The target is the flagellar assembly factor FliW from Armatimonadota.

Target sequence: MPLLPGTRFGDVEFADADVIQFEQGLIGFDALKRFLLIPSKEGSAFAWLQSVDEPTLSFLVTDPALFVDEYEPILSESLRVEMRLLDSTPRLLLTTVSIPHGRPEQTSLNLAGPILINVQERIGRQFVVENEAYTIKYRVFSGREIEERPAA

Starting minibinder: MLEELSPEERKERLRRQIEILRAAAEKLEKENPEAAEQLRRIVSRFEKEIEKIENGGAALTIVMPDKALKAFINALASNSPEGYEAFVEYITN

Modelled complex:
């Protein structure tokens, strides 16, 4: 089995079949096309989208349905063709998670740039959603004021 | 790995977690009504997710482990730097 050394998880063993192909890369990382989806500790609802080609690069992702009511971005016809999606084709719809240093209460999801994965074909695509409700910084602890002391 | 639960297993975990959330919301109602309301919105979201699974939707759903859910509940209830940091540490390690 191939070995991916030097990740945040140390040396990661993977099978070629685990690799997800992102022909367009990710936004801002067009040249990085091969990724692994590594669950965070103990089957967490969070996972790391780990670059195979740049071992120091990984992105925390989650299912926005855990936090967001009715997150249903429209998939264009061309995107569906590109992703080989029929109505019944299993797919994951994920977003990146941003955790500002020292400000964990500001943890947010990028709802404007979701990541679609066809789990059978092992292909992925990050695409842009043109919907004003789908912000790039959707706060998972929404509505909470920032406090330096416990409110208890 | 993320997709290893059957639809029935996902629904059962969601149902159990709805009960955890409802109990927490009830306990928080008087002392932290904003957190209680947020937990009830999560309950509604999980109920809708169960309906999607029952209707055979093609989107695969991720179900949070009980420990992660309880850490999220504790972060909301405390509204404190320590609570939020504990949740973040749980999800990133």
């Amino acid at each position: 089995m191939p070995l991916l050394p030097g990740t945040r998880f140390g040396d990661v063993e993977f099978a070629d079949a685990d690799v997800i192909q992102f022909e367009q890369g990710l936004i801002g990382f067009d040249a990085l096309k091969r990724f692994l989806l590594i669950p965070s500790k103990e089957g967490s609802a969070f996972a790391w989208l780990q670059s195979v080609d740049e071992p120091t690069l990984s992105f925390l992702v989650t299912d926005p349905a855990l936090f967001v009511d009715e997150y249903e971005p429209i998939l264009s016809e061309s995107l569906r063709v590109e992703m080989r999606l029929l109505d019944s084709t299993p797919r994951l719809l994920l977003t990146t998670v941003s955790i500002p240093h020292g400000r964990p209460e500001q943890t947010s999801l990028n709802l404007a740039g979701p990541i679609l994965i066809n789990v059978q074909e092992r292909i992925g695509r990050q695409f842009v959603v043109e919907n004003e409700a789908y912000t790039i910084k959707y706060r998972v602890f929404s509505g909470r004021e920032i406090e330096e002391r416990p409110a208890a | 790995m993320l997709e290893e639960l059957s639809p029935e297993e996902r629904k059962e975990r969601l149902r159990r977690q709805i009960e955890i959330l409802r109990a927490a919301a009830e306990k928080l109602e008087k002392e932290n009504p904003e957190a209680a309301e947020q937990l009830r919105r999560i309950v509604s979201r999980f109920e809708k997710e169960i309906e999607k699974i029952e209707n055979g939707g093609a989107a695969l759903t991720i179900v949070m482990p009980d420990k992660a859910l309880k850490a999220f509940i504790n972060a909301l209830a405390s509204n404190s730097p320590e609570g939020y940091e504990a949740f973040v540490e749980y999800i990133t390690n």

All structures and binding outcomes here are computed predictions, plausible guesses rather than measurements.

Problem: The binder's loop residue L60 rests against target P90, L92 and V119, while its E3 and A35 only graze FliW. What do E3N, A35L and L60H do?

Solution: They give a poorer predicted binder. H60 keeps its backbone bond to target R91 but leaves L92 and V119, and N3 and L35 make no lasting contact. Histidine is probably too polar for this hydrophobic patch.

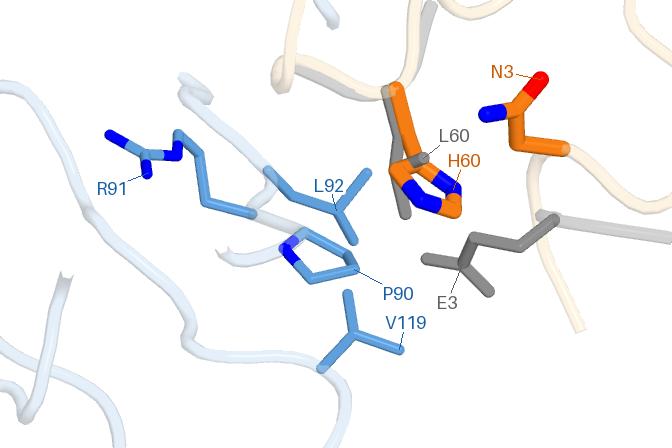
L60H and E3N, with old side chains gray, new ones orange, and target P90, R91, L92 and V119 blue. Each close-up shows one of several predicted models, with close polar atoms joined by dashes; the text follows the consensus of the predictions, so the two can differ.

Problem: V88 in helix 4 meets target I99 and P104, and terminal N93 brushes target S40 and K41. How do V88H and N93S fare?

Solution: The design is predicted to bind worse. H88 keeps the same partners and S93 stays peripheral. The nonpolar site may prefer valine.

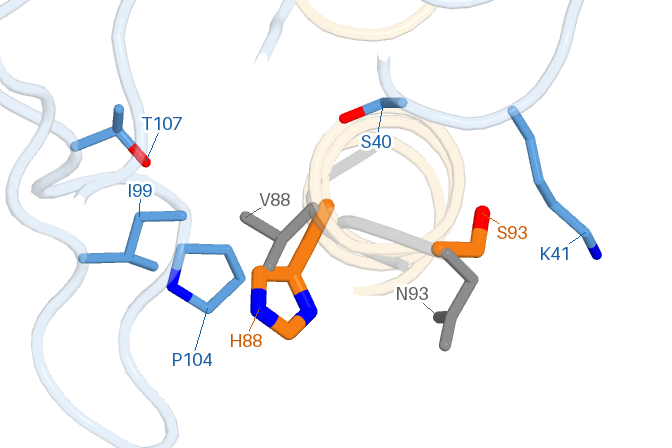
V88H and N93S beside target S40, K41, I99 and P104.

Problem: Loop residue M64 touches target A45 and F67, while I91 in helix 4 contacts target S40 and F46. What follows from M64G and I91V?

Solution: This pair is inferior by the score. V91 retains both contacts, but G64 trades its packing for a backbone bond to target G43, which probably cannot replace a hydrophobic side chain.

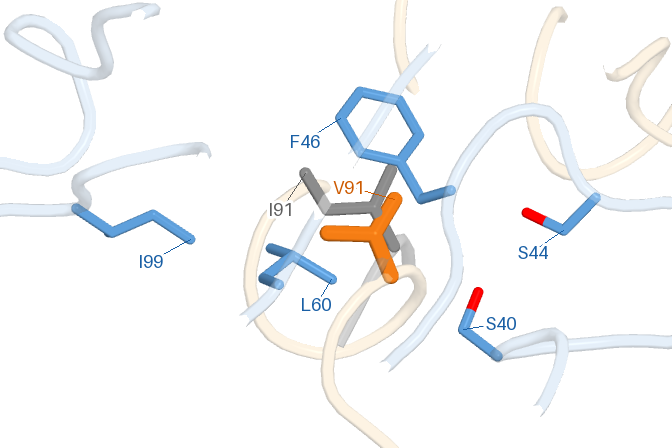
I91V near target S40, F46 and L60.

Problem: Binder L60 still sits on target P90, L92 and V119, and Y90 in helix 4 skims target S40 and E42. What about L60I and Y90A?

Solution: The result is a better predicted binder and becomes the baseline. I60 keeps leucine's contacts and adds packing against target R91, while A90 hardly touches FliW. Beta-branched isoleucine may suit the extended backbone pairing here, though either change could be responsible.

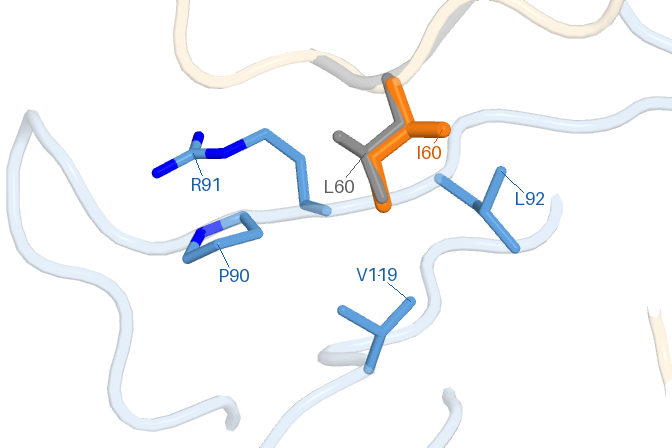
L60I among target P90, R91, L92 and V119.

Problem: Near the N-terminus, L2 lies against target L37 and L92. Y84 in helix 4 meets target P104, E105 and F141. What happens with L2K and Y84R?

Solution: Binding is predicted to be far worse. R84 keeps tyrosine's partners, but K2 has no stable contact, and binder A58 loses target R91. Placing charges against largely nonpolar surfaces is a likely cost.

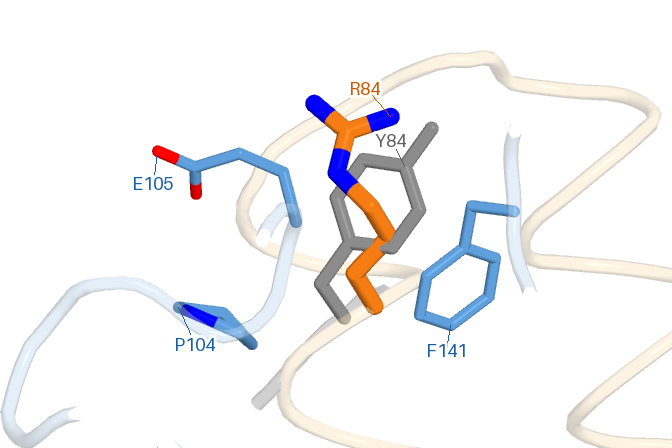
Y84R with target P104, E105 and F141.

Problem: E49 in helix 2 just reaches target A65. Does E49Q matter?

Solution: It is superior by the score and joins the baseline. Q49 hydrogen-bonds to the backbone of target A65. An amide can donate a hydrogen bond where a carboxylate cannot, which plausibly explains the gain.

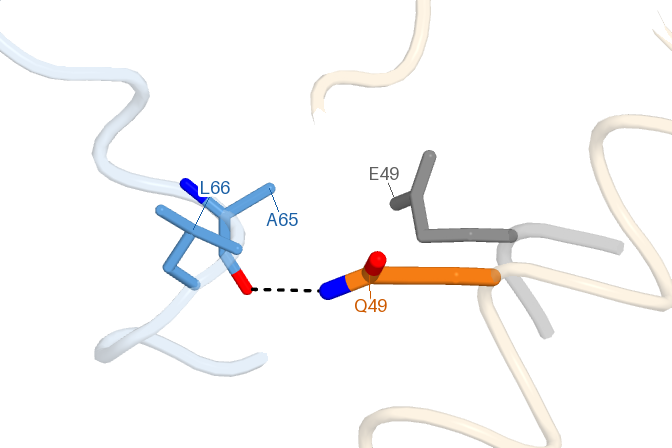
E49Q beside target A65 and L66.

Problem: Binder M64 now nestles against target F46, L66 and F67, and loop residue N79 grazes target I146 and E147. How do M64Y and N79S compare?

Solution: They make a poorer predicted binder. Y64 hydrogen-bonds to target T62 and D63 but leaves F67, S79 has no lasting contact, and binder Q49 loses its bond. The new polar contacts apparently do not repay those losses.

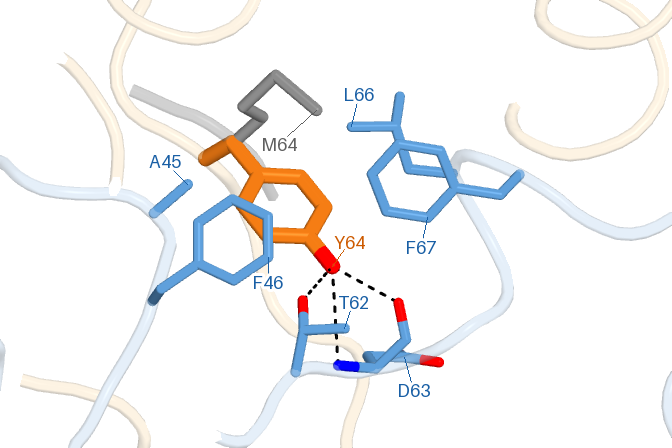
M64Y amid target F46, T62, D63, L66 and F67.

Problem: Loop residue P65 touches target S44. In helix 4, Y84 meets target P104, E105 and F141, while A90 has no regular partner. What do P65A, Y84K and A90Y bring?

Solution: Predicted binding is about the same, so the baseline stays. K84 keeps those neighbours, A65 bonds to the backbone of target G43, and Y90 reaches target K41 and S44. Binder L2 loses target L37, so gains and losses may cancel.

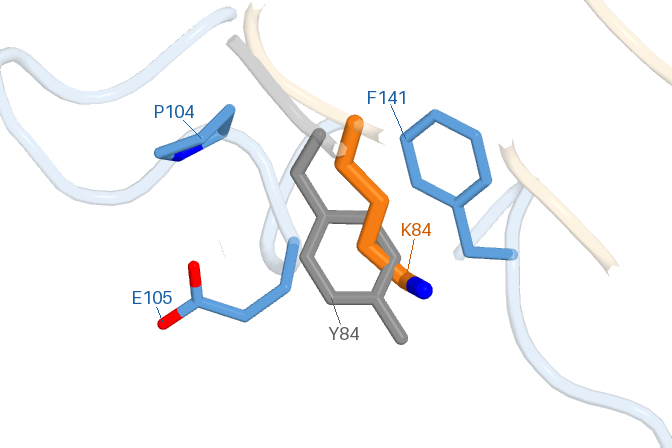
Y84K against target P104, E105 and F141.

Problem: K52 in helix 2 forms a salt bridge with target E72. Binder I91 contacts target S40 and F46, and binder N93 brushes target S40 and K41. Where do K52E, I91V and N93Q lead?

Solution: The variant is predicted to bind worse. V91 and Q93 add backbone bonds to target S44 and K41, respectively, but E52 puts a negative charge beside target E72. That repulsion probably outweighs them.

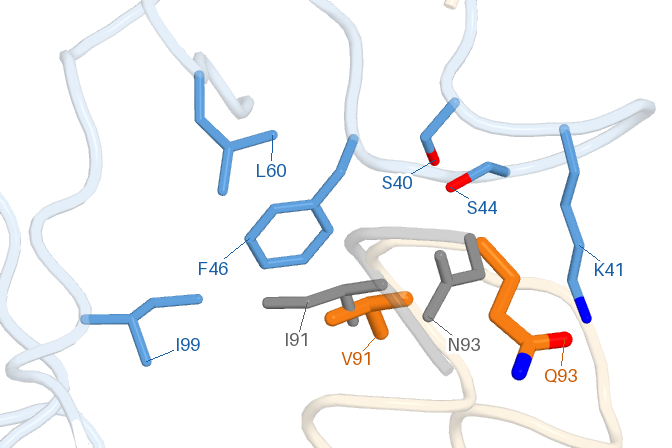
I91V and N93Q near target S40, K41, S44 and F46.

Problem: Binder E3 skims target L92 and R122, Q49 bonds to target A65, and M64 covers target F46, L66 and F67. What comes of E3S, Q49R and M64V?

Solution: By the score, this round is inferior. S3 sits free, and R49 swaps the hydrogen bond for a salt bridge with target D63. V64 touches target A45 and L66 but seems too short to reach the aromatic rings.

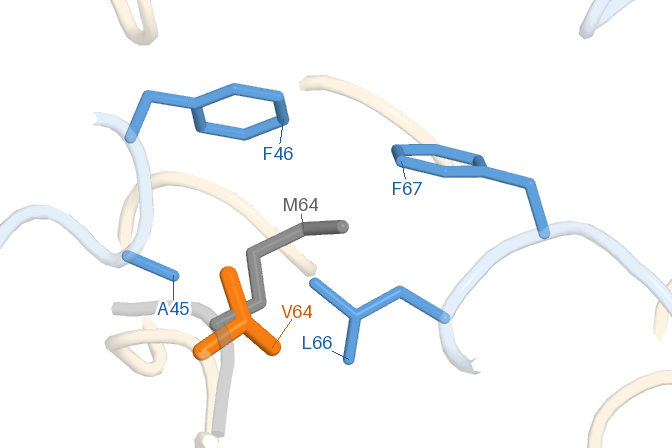
M64V with target A45, F46, L66 and F67.

Problem: F72 in helix 3 lies against target F67, V140 and F141, while binder E3 remains marginal. What is the effect of E3Q and F72L?

Solution: The design is a comparable predicted binder and is not kept. Q3 has no steady partner, and L72 retains only target F141. Binder F87 picks up target F67, perhaps compensating.

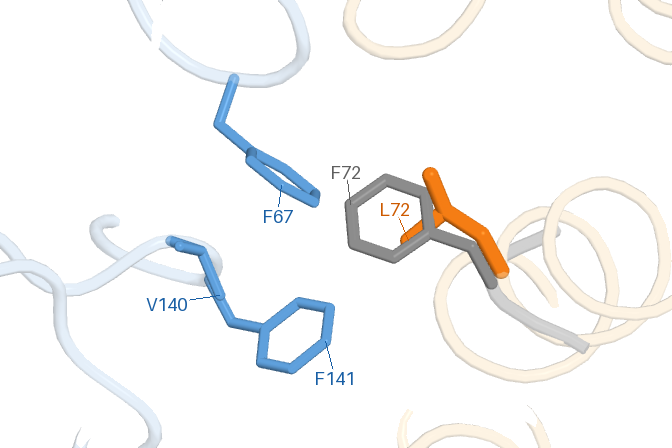
F72L beside target F67, V140 and F141.

Problem: R13 in helix 1 makes glancing contact with target G43. What does R13L do?

Solution: It is about level by the score, and the baseline stands. L13 makes no lasting contact, suggesting that this position contributes little.

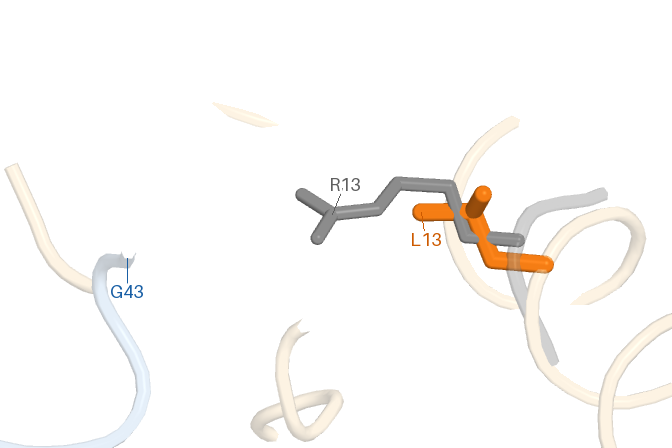
R13L near target G43.

Problem: Binder Q49 bonds to target A65. Loop residue A58 fits against target S88 and pairs backbones with target R91. How do Q49W and A58Y perform?

Solution: A poorer predicted binder results. W49 lies on target A65 and L66 without the hydrogen bond. Y58 still bonds to target R91, but the backbone pairing and S88 contact disappear. Binder I60 and I62 also lose contacts, so bulk may displace the loop.

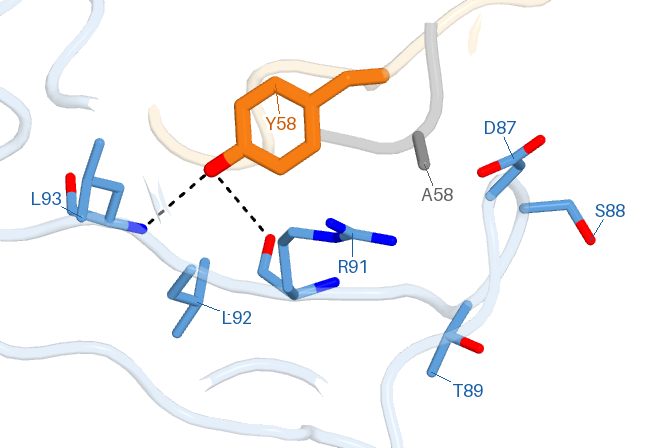
A58Y among target S88, T89, R91 and L92.

Problem: Loop residue A59 lightly touches target R91, and E85 in helix 4 leans on target P104. What about A59T and E85A?

Solution: Together they are predicted to bind better, and both enter the baseline. T59 grazes target R91 and L93, and A85 eases off target P104. Elsewhere, binder Q38 gains a bond to target S142 as Q49 loses its own. Threonine may favor the extended backbone, but the contacts offer no clear explanation.

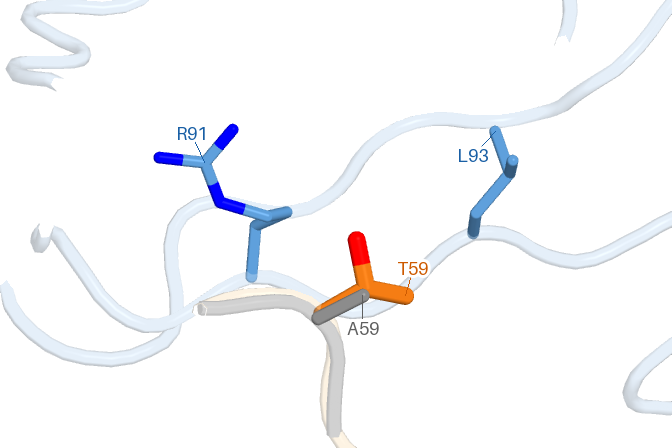
A59T beside target R91 and L93.

Problem: Binder M64 touches target L66 and F67, N79 contacts target R144 and E145, and Y84 meets target P104, E105, F141 and I146. What follows from M64V, N79D and Y84R?

Solution: This design is a far poorer predicted binder. D79 forms a salt bridge with target R144, but V64 exchanges target L66 and F67 for A45, and R84 loses target I146. Lost hydrophobic packing is a likely cause, though no change is isolated.

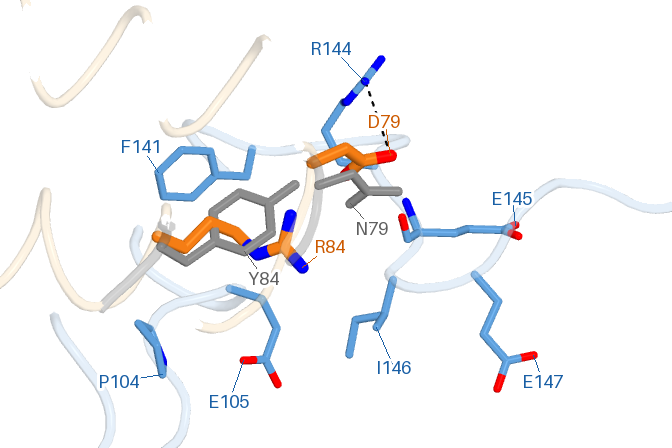
Y84R and N79D with target P104, E105, F141 and R144.

Problem: In the loop, T61 grazes target D63, and I62 contacts target A45, D63 and L92. Binder Y84 still spans target P104, E105, F141 and I146. How do T61S, I62L and Y84M fare?

Solution: The trio is superior by the score and becomes the baseline. S61 and L62 preserve the old contacts, and M84 keeps all but target I146. Binder V63 gains a backbone bond to target A45, and binder F46 reaches target L66. The loop may settle better, but the three changes share the credit.

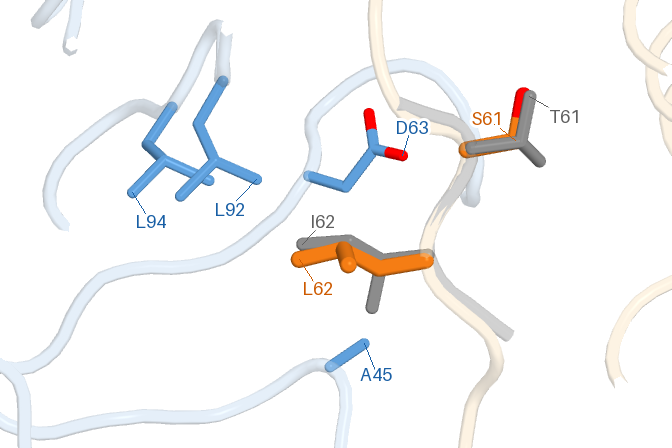
I62L and T61S near target A45, D63 and L92.

Problem: Binder R13 still just reaches target G43. What does R13L do on this baseline?

Solution: It is predicted to bind about equally well and is not adopted. L13 again finds no stable partner.

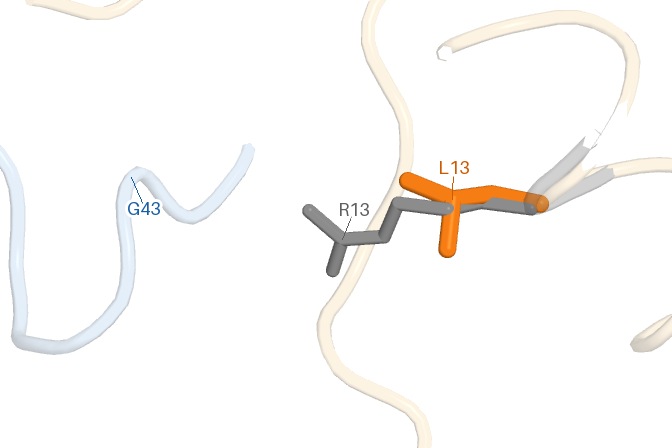
R13L with target G43.

The best design carries E49Q, A59T, L60I, T61S, I62L, Y84M, E85A and Y90A, and is predicted to bind far better than the start.

Final sequence: MLEELSPEERKERLRRQIEILRAAAEKLEKENPEAAEQLRRIVSRFEKQIEKIENGGATISLVMPDKALKAFINALASNSPEGMAAFVEAITN

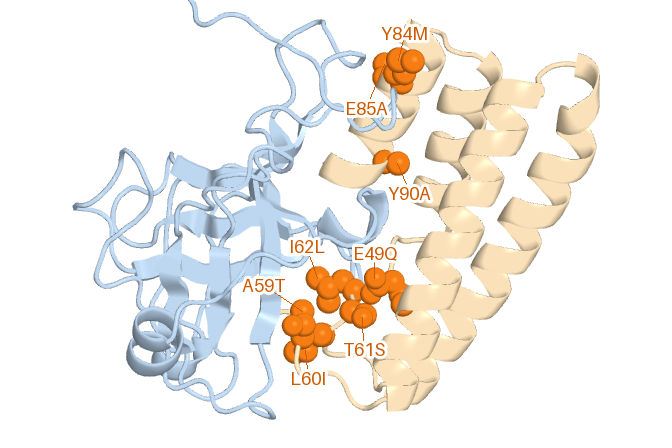
The final complex, with the target pale blue, the binder pale orange and changed side chains as orange spheres.

The predictions favor a binder whose loop pairs backbones with target R91 and A45, with a small residue at 58, aliphatic side chains at 60 and 62, and methionine at 64 reaching target F46, L66 and F67. They also favor nonpolar contacts from binder L2 to target L37, from binder 72, 76 and 87 to target F141, and from binder 84 and 88 to target P104. Helix 2 appears best served by glutamine at 49 and positive charges at 45, 48 and 52, facing target D69, E70 and E72.

The choices to avoid, all judged from combined changes, are lysine at 2, glutamate at 52, bulk at 49 and 58, histidine at 60 or 88, glycine, valine or tyrosine at 64, and arginine at 84, although lysine there is tolerated in one combination. Extra polar contacts seldom appear to make up for lost hydrophobic packing.